The starting design is a 94-residue minibinder that lays its fifth helix against 1,6-anhydro-N-acetylmuramyl-L-alanine amidase AmpD from Gallaecimonas. All structures and binding effects described here are computed predictions, not laboratory measurements.

Target: MAPDWYPGARRHPSPHFDERPSSDSPSLLVLHNISLPPQQFGQGLVPAFFDGSLDCHQHPWLQRLAGVRVSAHFFIERSGQVWQFVALSARAWHAGLSCFQGRERLNDFSLGVELEGADHLPFTAPQYQALAELSRWLFSVTEIGPDRVTAHETIAPSRKSDPGPLFDWLAYYRALESHP

Starting design: RRRFNFGVDEDAFRAALARFYASEGGLAAVLDRPPDELDDSEVEALIEALDDGDWRRDPRRTLAFLERLIAVPRGRQFNEYLARFLYIVEQYLR

Here is the predicted structure of the unmutated complex.
Amino acid sequence: MAPDWYPGARRHPSPHFDERPSSDSPSLLVLHNISLPPQQFGQGLVPAFFDGSLDCHQHPWLQRLAGVRVSAHFFIERSGQVWQFVALSARAWHAGLSCFQGRERLNDFSLGVELEGADHLPFTAPQYQALAELSRWLFSVTEIGPDRVTAHETIAPSRKSDPGPLFDWLAYYRALESHP
Amino acid sequence: RRRFNFGVDEDAFRAALARFYASEGGLAAVLDRPPDELDDSEVEALIEALDDGDWRRDPRRTLAFLERLIAVPRGRQFNEYLARFLYIVEQYLR
Repeated sequence: MAPDWYPGARRHPSPHFDERPSSDSPSLLVLHNISLPPQQFGQGLVPAFFDGSLDCHQHPWLQRLAGVRVSAHFFIERSGQVWQFVALSARAWHAGLSCFQGRERLNDFSLGVELEGADHLPFTAPQYQALAELSRWLFSVTEIGPDRVTAHETIAPSRKSDPGPLFDWLAYYRALESHP
Repeated sequence: RRRFNFGVDEDAFRAALARFYASEGGLAAVLDRPPDELDDSEVEALIEALDDGDWRRDPRRTLAFLERLIAVPRGRQFNEYLARFLYIVEQYLR
């Protein structure tokens, strides 16, 4: 039986999930970025958003999130700290209207990873290291291989731009190559 | 059918793809070219040839070319795929 929870993550179970179709299992990793409020980091608001506990009235910008039900499997803080909200076998709500190699409904067969960030800021070296370590573990326990890691922008090109222009694919694959 | 769509002109892409498969060398002919002289249509055709596994005929030379090609500024979608194949060929050679 495949494990559902990454040992390297802080486990923070979210109620924002449902069942995958019985014929589907994780075979794609989709990268995103997020910060709440925008361009602000380390305030615990992203985990609260994904588990449905976010007080949307604490900041004017957050009020637009009232009633929004989204989740990702993983969140990686600027420090490289990894959180997991949803079991690998469960469907998180992260991809939206999407397509990959002619297949739609990417939530059904993908995992979502949110990188704490903003479009105008590079991601941190700890984030690339943590993403690579998570990725290597996922490659060992799922059907996801290095050829099946992609961006939200790539699967939803007219709608989404994340993880953004400063996500460095070469840095990611170099981190995958490195062994601590 | 065209597997990737980086916004490249269709006729230019088809011409580039035809050149990959018209010569005895195929991919090898592209590997002799300066990487900064490849246009986007040629890079997209190269990515399709890589996806077909053509690099397995000469993985060391392909790797050396990809290392130089990734240093040439291009759109992010090209970098996603070029970095991916760079990693894949490196792992094959280990």

Along that helix, binder Arg76 forms a salt bridge with target Glu153 and rests on Pro165. Binder Glu80 hydrogen-bonds to target Thr150 and Thr154 and lies against Trp169, while binder Ala83 meets target Trp169 and Tyr173. Binder Arg84 reaches target Asp147, Tyr173 and the backbone of Val149, and binder Tyr87 sits among target Pro146, Tyr173, Leu176 and Glu177. Binder Glu90 and, in the following loop, Arg94 pair with target Arg174 and Glu177, respectively. From the fourth helix, binder Ile70 touches target Leu170.

## Mutant 1: Y21R+E90R

Binder Tyr21, in the first helix, has no lasting contact with the target. Binder Glu90 pairs with target Arg174 but also lies near the like-charged Glu177.

The modelled interaction gets stronger, and both substitutions are carried forward. Arg90 now forms a salt bridge with target Glu177. Turning repulsion into attraction may help, but the Arg174 pairing is given up, and the gain cannot be assigned to either substitution alone.

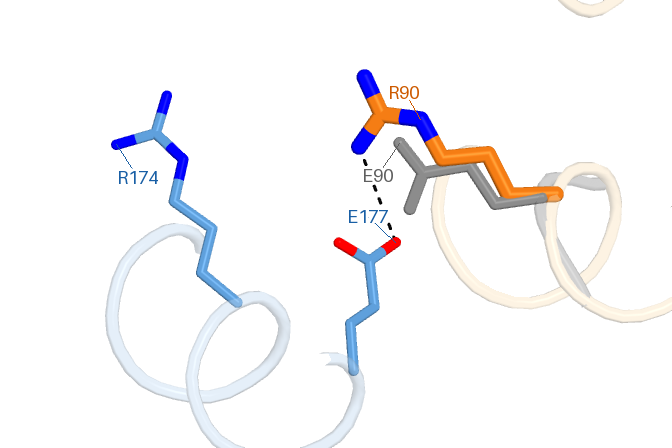
E90R beside target Arg174 and Glu177, with the old side chain gray, the new one orange and target residues blue. In every panel, a dashed line is a polar contact in that particular model; the text counts only contacts that most of the models share.

## Mutant 2: E80Q+R84K

Binder Glu80 hydrogen-bonds to target Thr150 and Thr154. Binder Arg84 does the same with target Tyr173 and the Val149 backbone.

This pair is predicted to destabilize the complex greatly and is not kept. Gln80 retains the threonine bonds, while Lys84 trades the arginine's bonds for one to the backbone of target Asp147. A neutral amide may accept hydrogen bonds less strongly than a carboxylate, though this mutant alone cannot separate the substitutions.

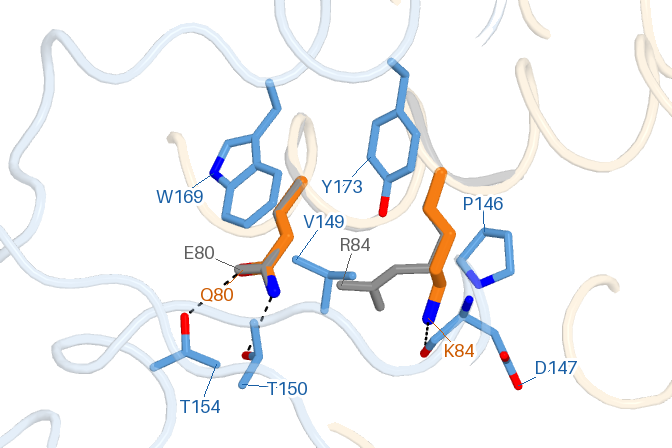
E80Q+R84K with target Asp147, Val149, Thr150, Thr154 and Tyr173.

## Mutant 3: N79W+A83I

Binder Asn79 only grazes target Trp169, whereas binder Ala83 nestles against target Trp169, Leu170 and Tyr173.

The modelled interaction becomes far weaker, and the binder can no longer be placed reliably. A branched isoleucine may not fit where alanine's methyl group sits, but the bulky tryptophan could also interfere.

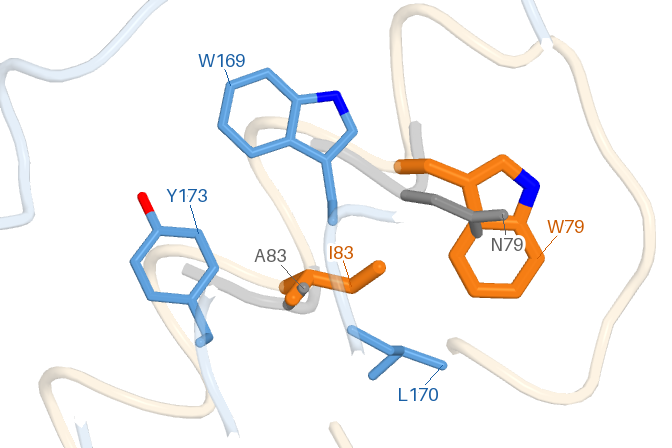
N79W+A83I near target Trp169, Leu170 and Tyr173.

## Mutant 4: I70L+L86P

Both binder residues face target Leu170: Ile70 rests on it and Leu86 just brushes it.

Predicted binding is weaker than for the best design so far. Leu70 keeps its contact, Pro86 skims target Glu177, and binder Arg84 loses its hydrogen bond to target Tyr173 while gaining one to the Asp147 backbone. Proline lacks the backbone hydrogen that a helix needs, so distortion of the fifth helix is a plausible cause.

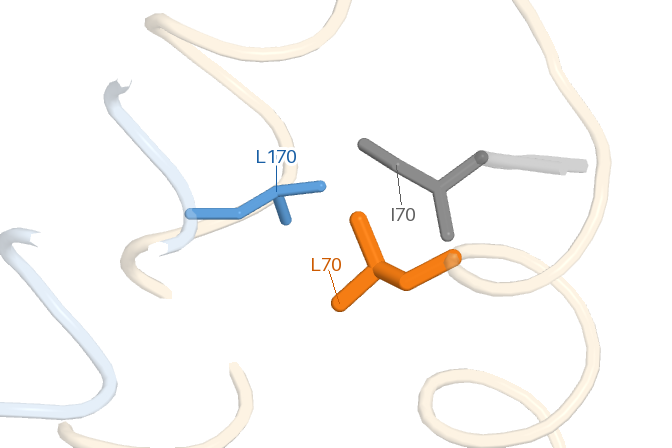
I70L next to target Leu170.

## Mutant 5: R3Q+Y87V

Binder Arg3, in a loop, makes glancing contact with target Gln101. Binder Tyr87 fits among target Pro146, Tyr173, Leu176 and Glu177.

A large destabilization is predicted, with no dependable binding position. Valine probably cannot span the surface that the aromatic ring covers. That seems a likelier cause than the peripheral R3Q, although neither is tested alone.

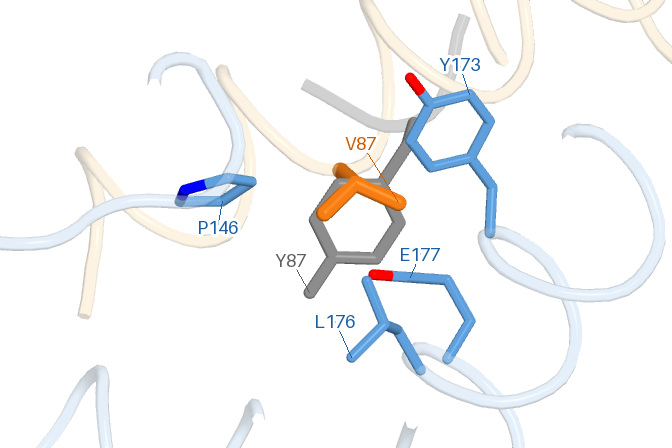
Y87V among target Pro146, Tyr173, Leu176 and Glu177.

## Mutant 6: S23E+L86I

Binder Ser23 lies in a loop without a regular target partner, and binder Leu86 lightly touches target Leu170.

The modelled interaction is essentially unchanged, so the best design so far stands. Ile86 makes the same light contact, while binder Ile88 comes away from target Asp147. An edge position apparently tolerates one aliphatic side chain in place of another.

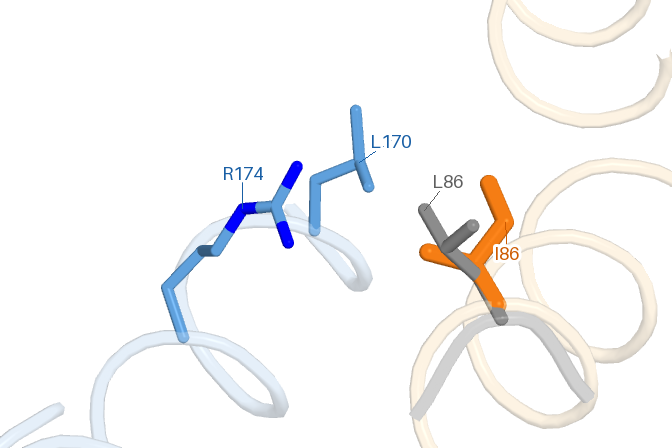
L86I with target Leu170 and Arg174.

## Mutant 7: E24G+V89I

Neither binder Glu24, in a loop, nor binder Val89, in the fifth helix, contacts the target consistently.

Predicted stability stays about level, and the pair is not adopted. Gly24 and Ile89 find no partners either, which probably explains the result. Belonging to the binding helix does not by itself put a side chain in the interface.

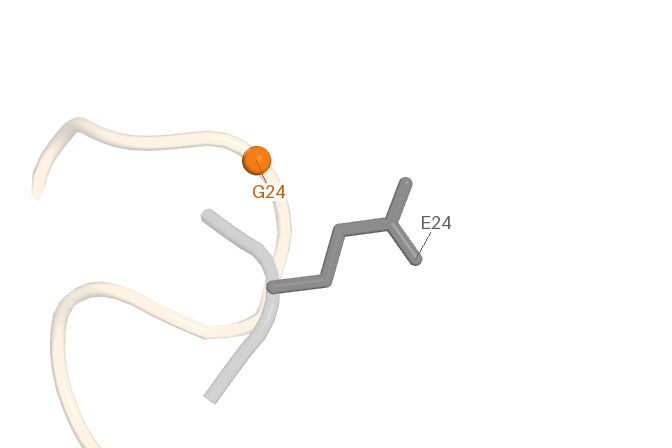
E24G, with no target residue close enough to draw.

## Mutant 8: D11A+R84K

Binder Asp11, in the first helix, has no persistent target contact. Binder Arg84 lies against target Pro146, Asp147 and Tyr173 and hydrogen-bonds to Tyr173 and the Val149 backbone.

The complex is predicted to be about as stable as before, and neither substitution is kept. Lys84 preserves the Val149 bond and the packing against Asp147 and Tyr173, so another long, positive side chain seems adequate. By inference, E80Q is the likelier source of the loss in mutant 2.

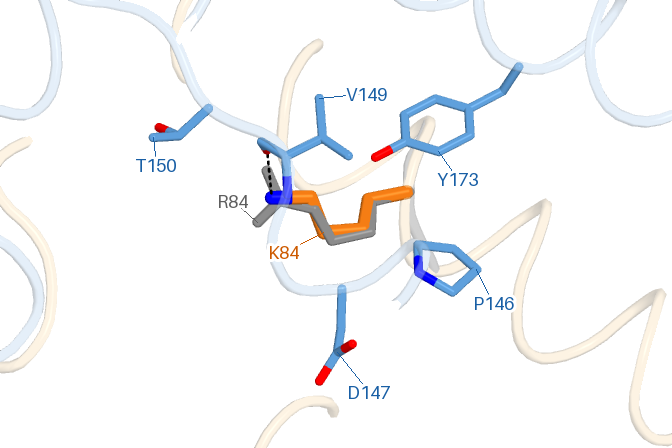
R84K with target Pro146, Asp147, Val149 and Tyr173.

## Mutant 9: E80V+R84W

Binder Glu80 supplies the hydrogen bonds to target Thr150 and Thr154, and binder Arg84 those to target Val149 and Tyr173.

The modelled interaction weakens sharply, leaving the binder's placement uncertain. Valine has no polar side-chain group for the threonines, and a rigid tryptophan is a poor mimic of flexible arginine. Either change could be responsible.

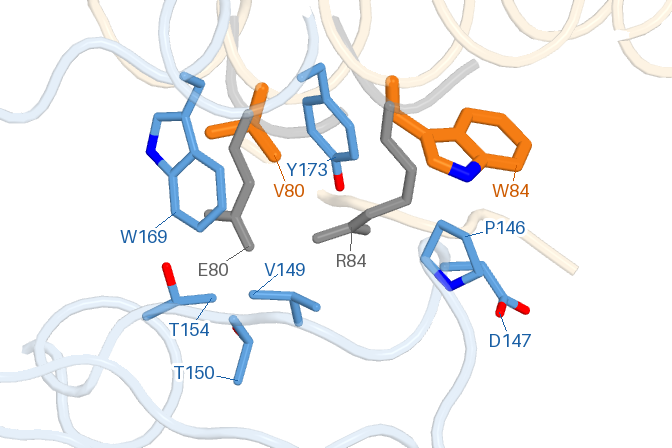
E80V+R84W near target Val149, Thr150, Thr154, Trp169 and Tyr173.

## Mutant 10: E80I+A83M

Binder Glu80 and Ala83, about a helical turn apart, both lie against target Trp169, with the glutamate also bonding to the target's threonines.

Together the substitutions are predicted to destabilize the complex severely, and no trustworthy arrangement emerges. Isoleucine cannot make the glutamate's hydrogen bonds, and methionine may crowd the spot where the helix approaches the target's aromatic rings.

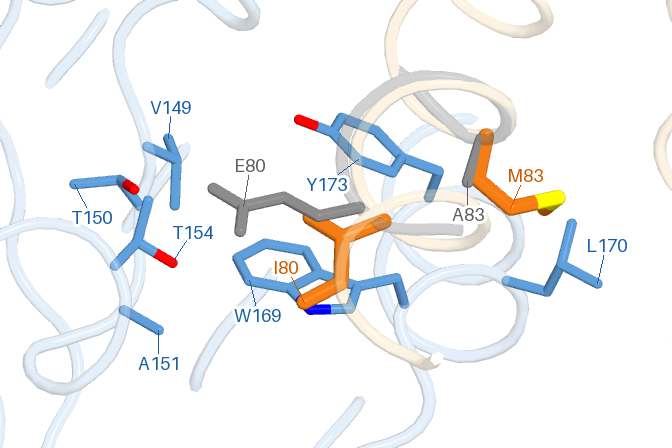
E80I+A83M laid onto the earlier design's pose, with target Thr150, Thr154, Trp169, Leu170 and Tyr173.

## Mutant 11: I88L+R90E

Binder Ile88 leans on target Asp147. Binder Arg90, which here reverts to glutamate, pairs with target Glu177.

Little changes in predicted binding, and the best design so far keeps Ile88 and Arg90. Leu88 only skims target Pro146 and Asp147, while Glu90 regains its bridge to target Arg174. With oppositely charged target residues nearby, either charge can apparently find a partner. This cautions against crediting the gain in mutant 1 to E90R alone.

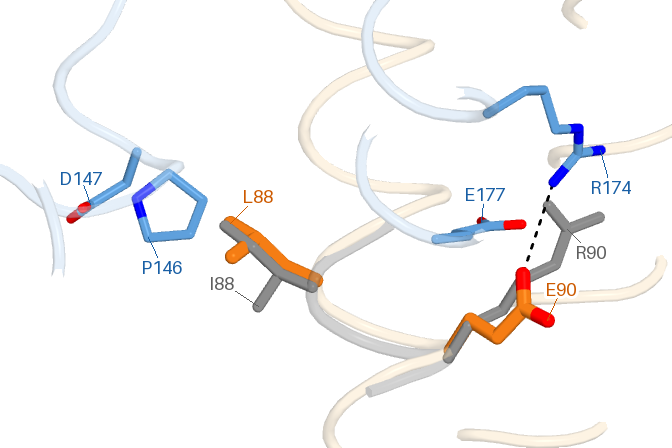
I88L+R90E with target Pro146, Asp147, Arg174 and Glu177.

## Mutant 12: E80L+A83G

Binder Glu80 bonds to target Thr150 and Thr154, and the methyl group of binder Ala83 meets target Trp169, Leu170 and Tyr173.

The modelled interaction gets weaker. Leu80 still lies on Trp169 but makes no threonine bonds, and Gly83 has only faint contact with Leu170 and Tyr173. New packing elsewhere, including binder Asn79 against target Leu170, apparently fails to compensate. Glycine may also loosen the helix.

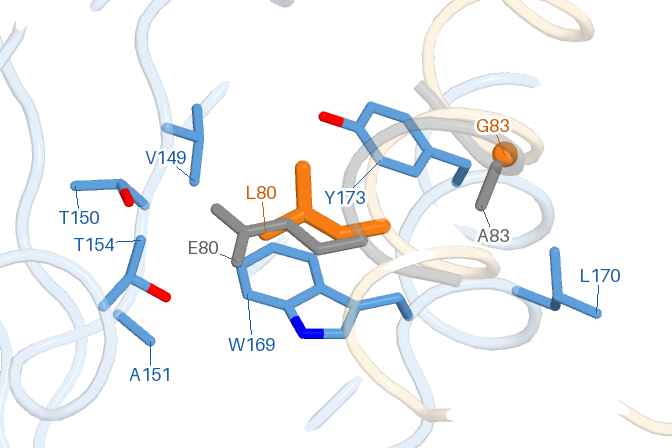
E80L+A83G beside target Thr150, Thr154, Trp169, Leu170 and Tyr173.

## Mutant 13: E80G+R90I

Binder Glu80 engages target Thr150, Thr154 and Trp169, while binder Arg90 bridges to target Glu177.

Predicted stability falls steeply, and the binder has no well-defined position. Neither new residue can reproduce the old polar contacts. Since position 90 tolerates a charge reversal, removal of the Glu80 side chain is the stronger suspect, though it is not isolated here.

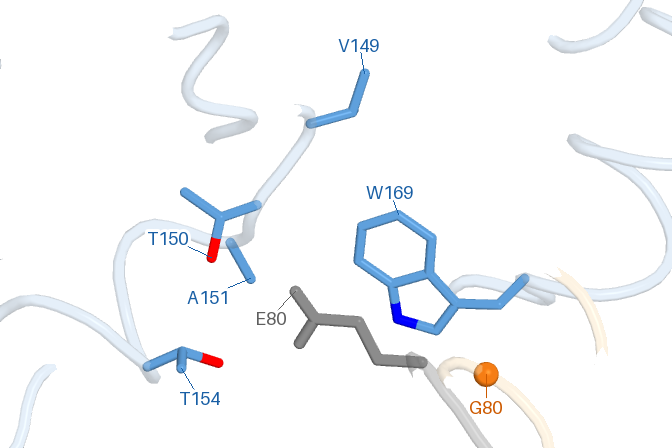
E80G with target Thr150, Thr154 and Trp169.

## Mutant 14: R84M+Y87W

Binder Arg84 hydrogen-bonds to target Val149 and Tyr173. One turn along, binder Tyr87 contacts target Pro146, Tyr173, Leu176 and Glu177.

The result is a much weaker modelled interaction. Met84 stays against target Asp147 and Tyr173 but forms no hydrogen bonds, and Trp87 loses touch with Leu176. The missing polar tip, the altered ring shape or both may account for the loss.

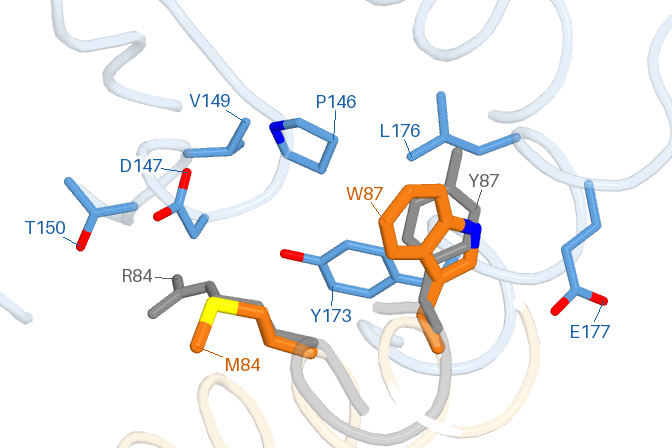
R84M+Y87W among target Pro146, Asp147, Val149, Tyr173 and Leu176.

## Mutant 15: E80I+R84V

The long side chains of binder Glu80 and Arg84 reach the target's threonines and its Val149 backbone, respectively.

Replacing them is predicted to destabilize the complex heavily, and the new contacts cannot be read with confidence. Both replacements are branched and nonpolar, so the likely cause is the loss of hydrogen bonding to this stretch of the target.

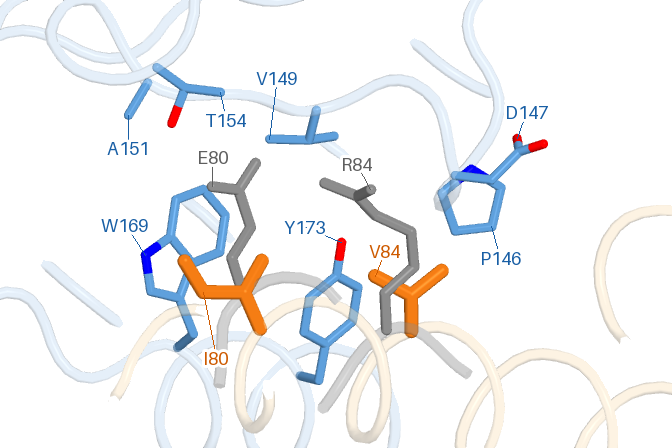
E80I+R84V near target Asp147, Val149, Thr154, Trp169 and Tyr173.

## Mutant 16: E80S+L86Y

Binder Glu80 bonds to target Thr150 and Thr154, whereas binder Leu86 has only marginal contact with target Leu170.

The modelled complex is far less stable. Ser80 touches target Trp169 but bonds to neither threonine, Tyr86 grazes target Arg174, and binder Arg84 loses its bond to target Tyr173. Serine is polar but probably too short for this role, although the tyrosine may contribute to the loss.

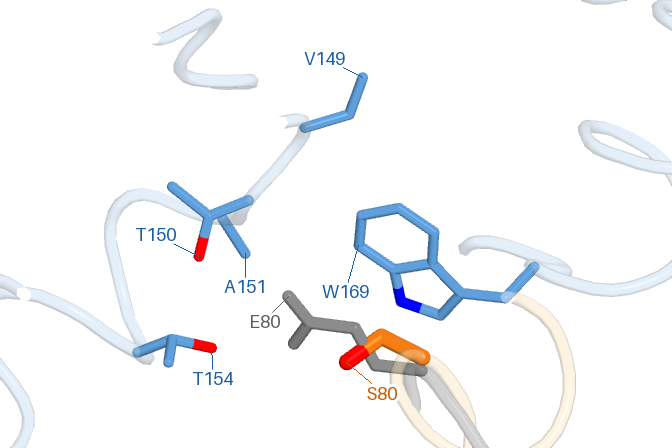
E80S beside target Thr150, Thr154 and Trp169.

## Mutant 17: V8P+G75F

Binder Val8 and Gly75 both lie in loops, and neither maintains contact with the target.

The pair is predicted to stabilize the complex, and this mutant becomes the best design so far. Neither Pro8 nor Phe75 gains a steady partner, and binder Arg76 loses its contacts with target Glu153 and Pro165, so the contacts do not explain the gain. Adding proline or removing glycine might stiffen a loop, but that is conjecture.

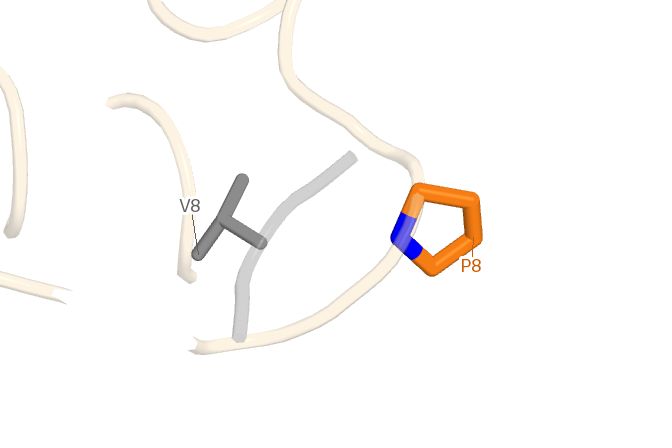
V8P, with the old binder laid onto the new pose and no target residue close enough to draw.

## Mutant 18: E80Y+Y81L

Binder Glu80 lies against target Thr150, Thr154 and Trp169 and bonds to the threonines. Its neighbor Tyr81 just reaches target Thr154.

Against the best design so far, the modelled interaction gets much weaker. Tyr80 bonds to the backbone of target Val149 instead of the threonines, binder Arg84 loses its own bond to that backbone, and Leu81 has no lasting contact. The larger ring may therefore both forfeit the glutamate's bonds and displace the arginine's.

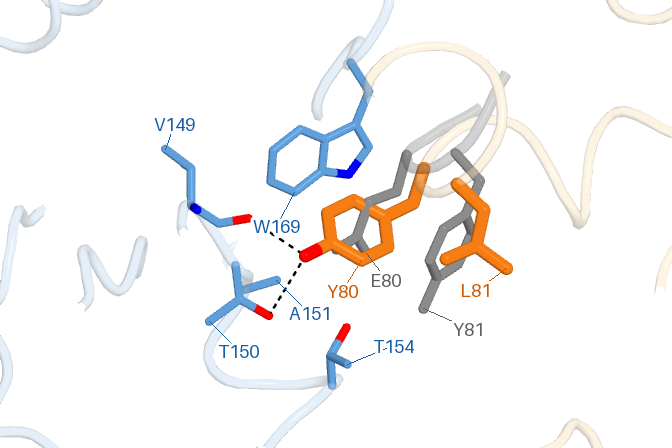
E80Y+Y81L with target Val149, Thr150, Thr154 and Trp169.

## The resulting design and what the target wants

The best design overall is mutant 17, which carries V8P+Y21R+G75F+E90R. Its predicted binding is far stronger than that of the starting design, and its interface is modelled with confidence.

Final design: RRRFNFGPDEDAFRAALARFRASEGGLAAVLDRPPDELDDSEVEALIEALDDGDWRRDPRRTLAFLERLIAVPRFRQFNEYLARFLYIVRQYLR

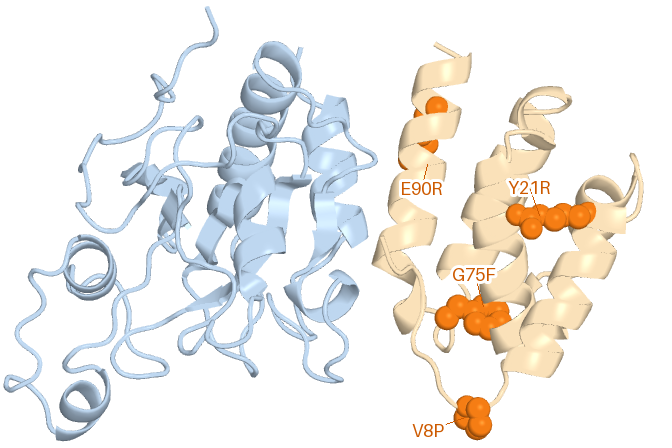
The whole final complex, with the target pale blue, the binder pale orange and side chains that differ from the start as orange spheres.

The predictions favor an unbroken binder helix that presents positions 80, 83, 84 and 87 to the surface around target Trp169 and Tyr173. Glutamate is preferred at 80, where it reaches target Thr150 and Thr154. Every mutant that replaces it fares worse, although each also carries a second substitution. Position 83 appears to suit alanine, with neither more bulk nor less. Position 84 calls for a long, positive hydrogen-bond donor, arginine or lysine, that reaches the backbone of target Val149, and position 87 does best with tyrosine against target Pro146 and Leu176.

Around this core, binder Ile70 covers target Leu170, and position 90 can pair with target Glu177 as arginine or with Arg174 as glutamate. Conservative aliphatic swaps at binder positions 86, 88 and 89 appear tolerated. Both predicted gains include substitutions outside the contact surface, so such positions are worth exploring. Within the binding helix, the predictions favor avoiding proline, nonpolar residues at 80 or 84, and large side chains at 83.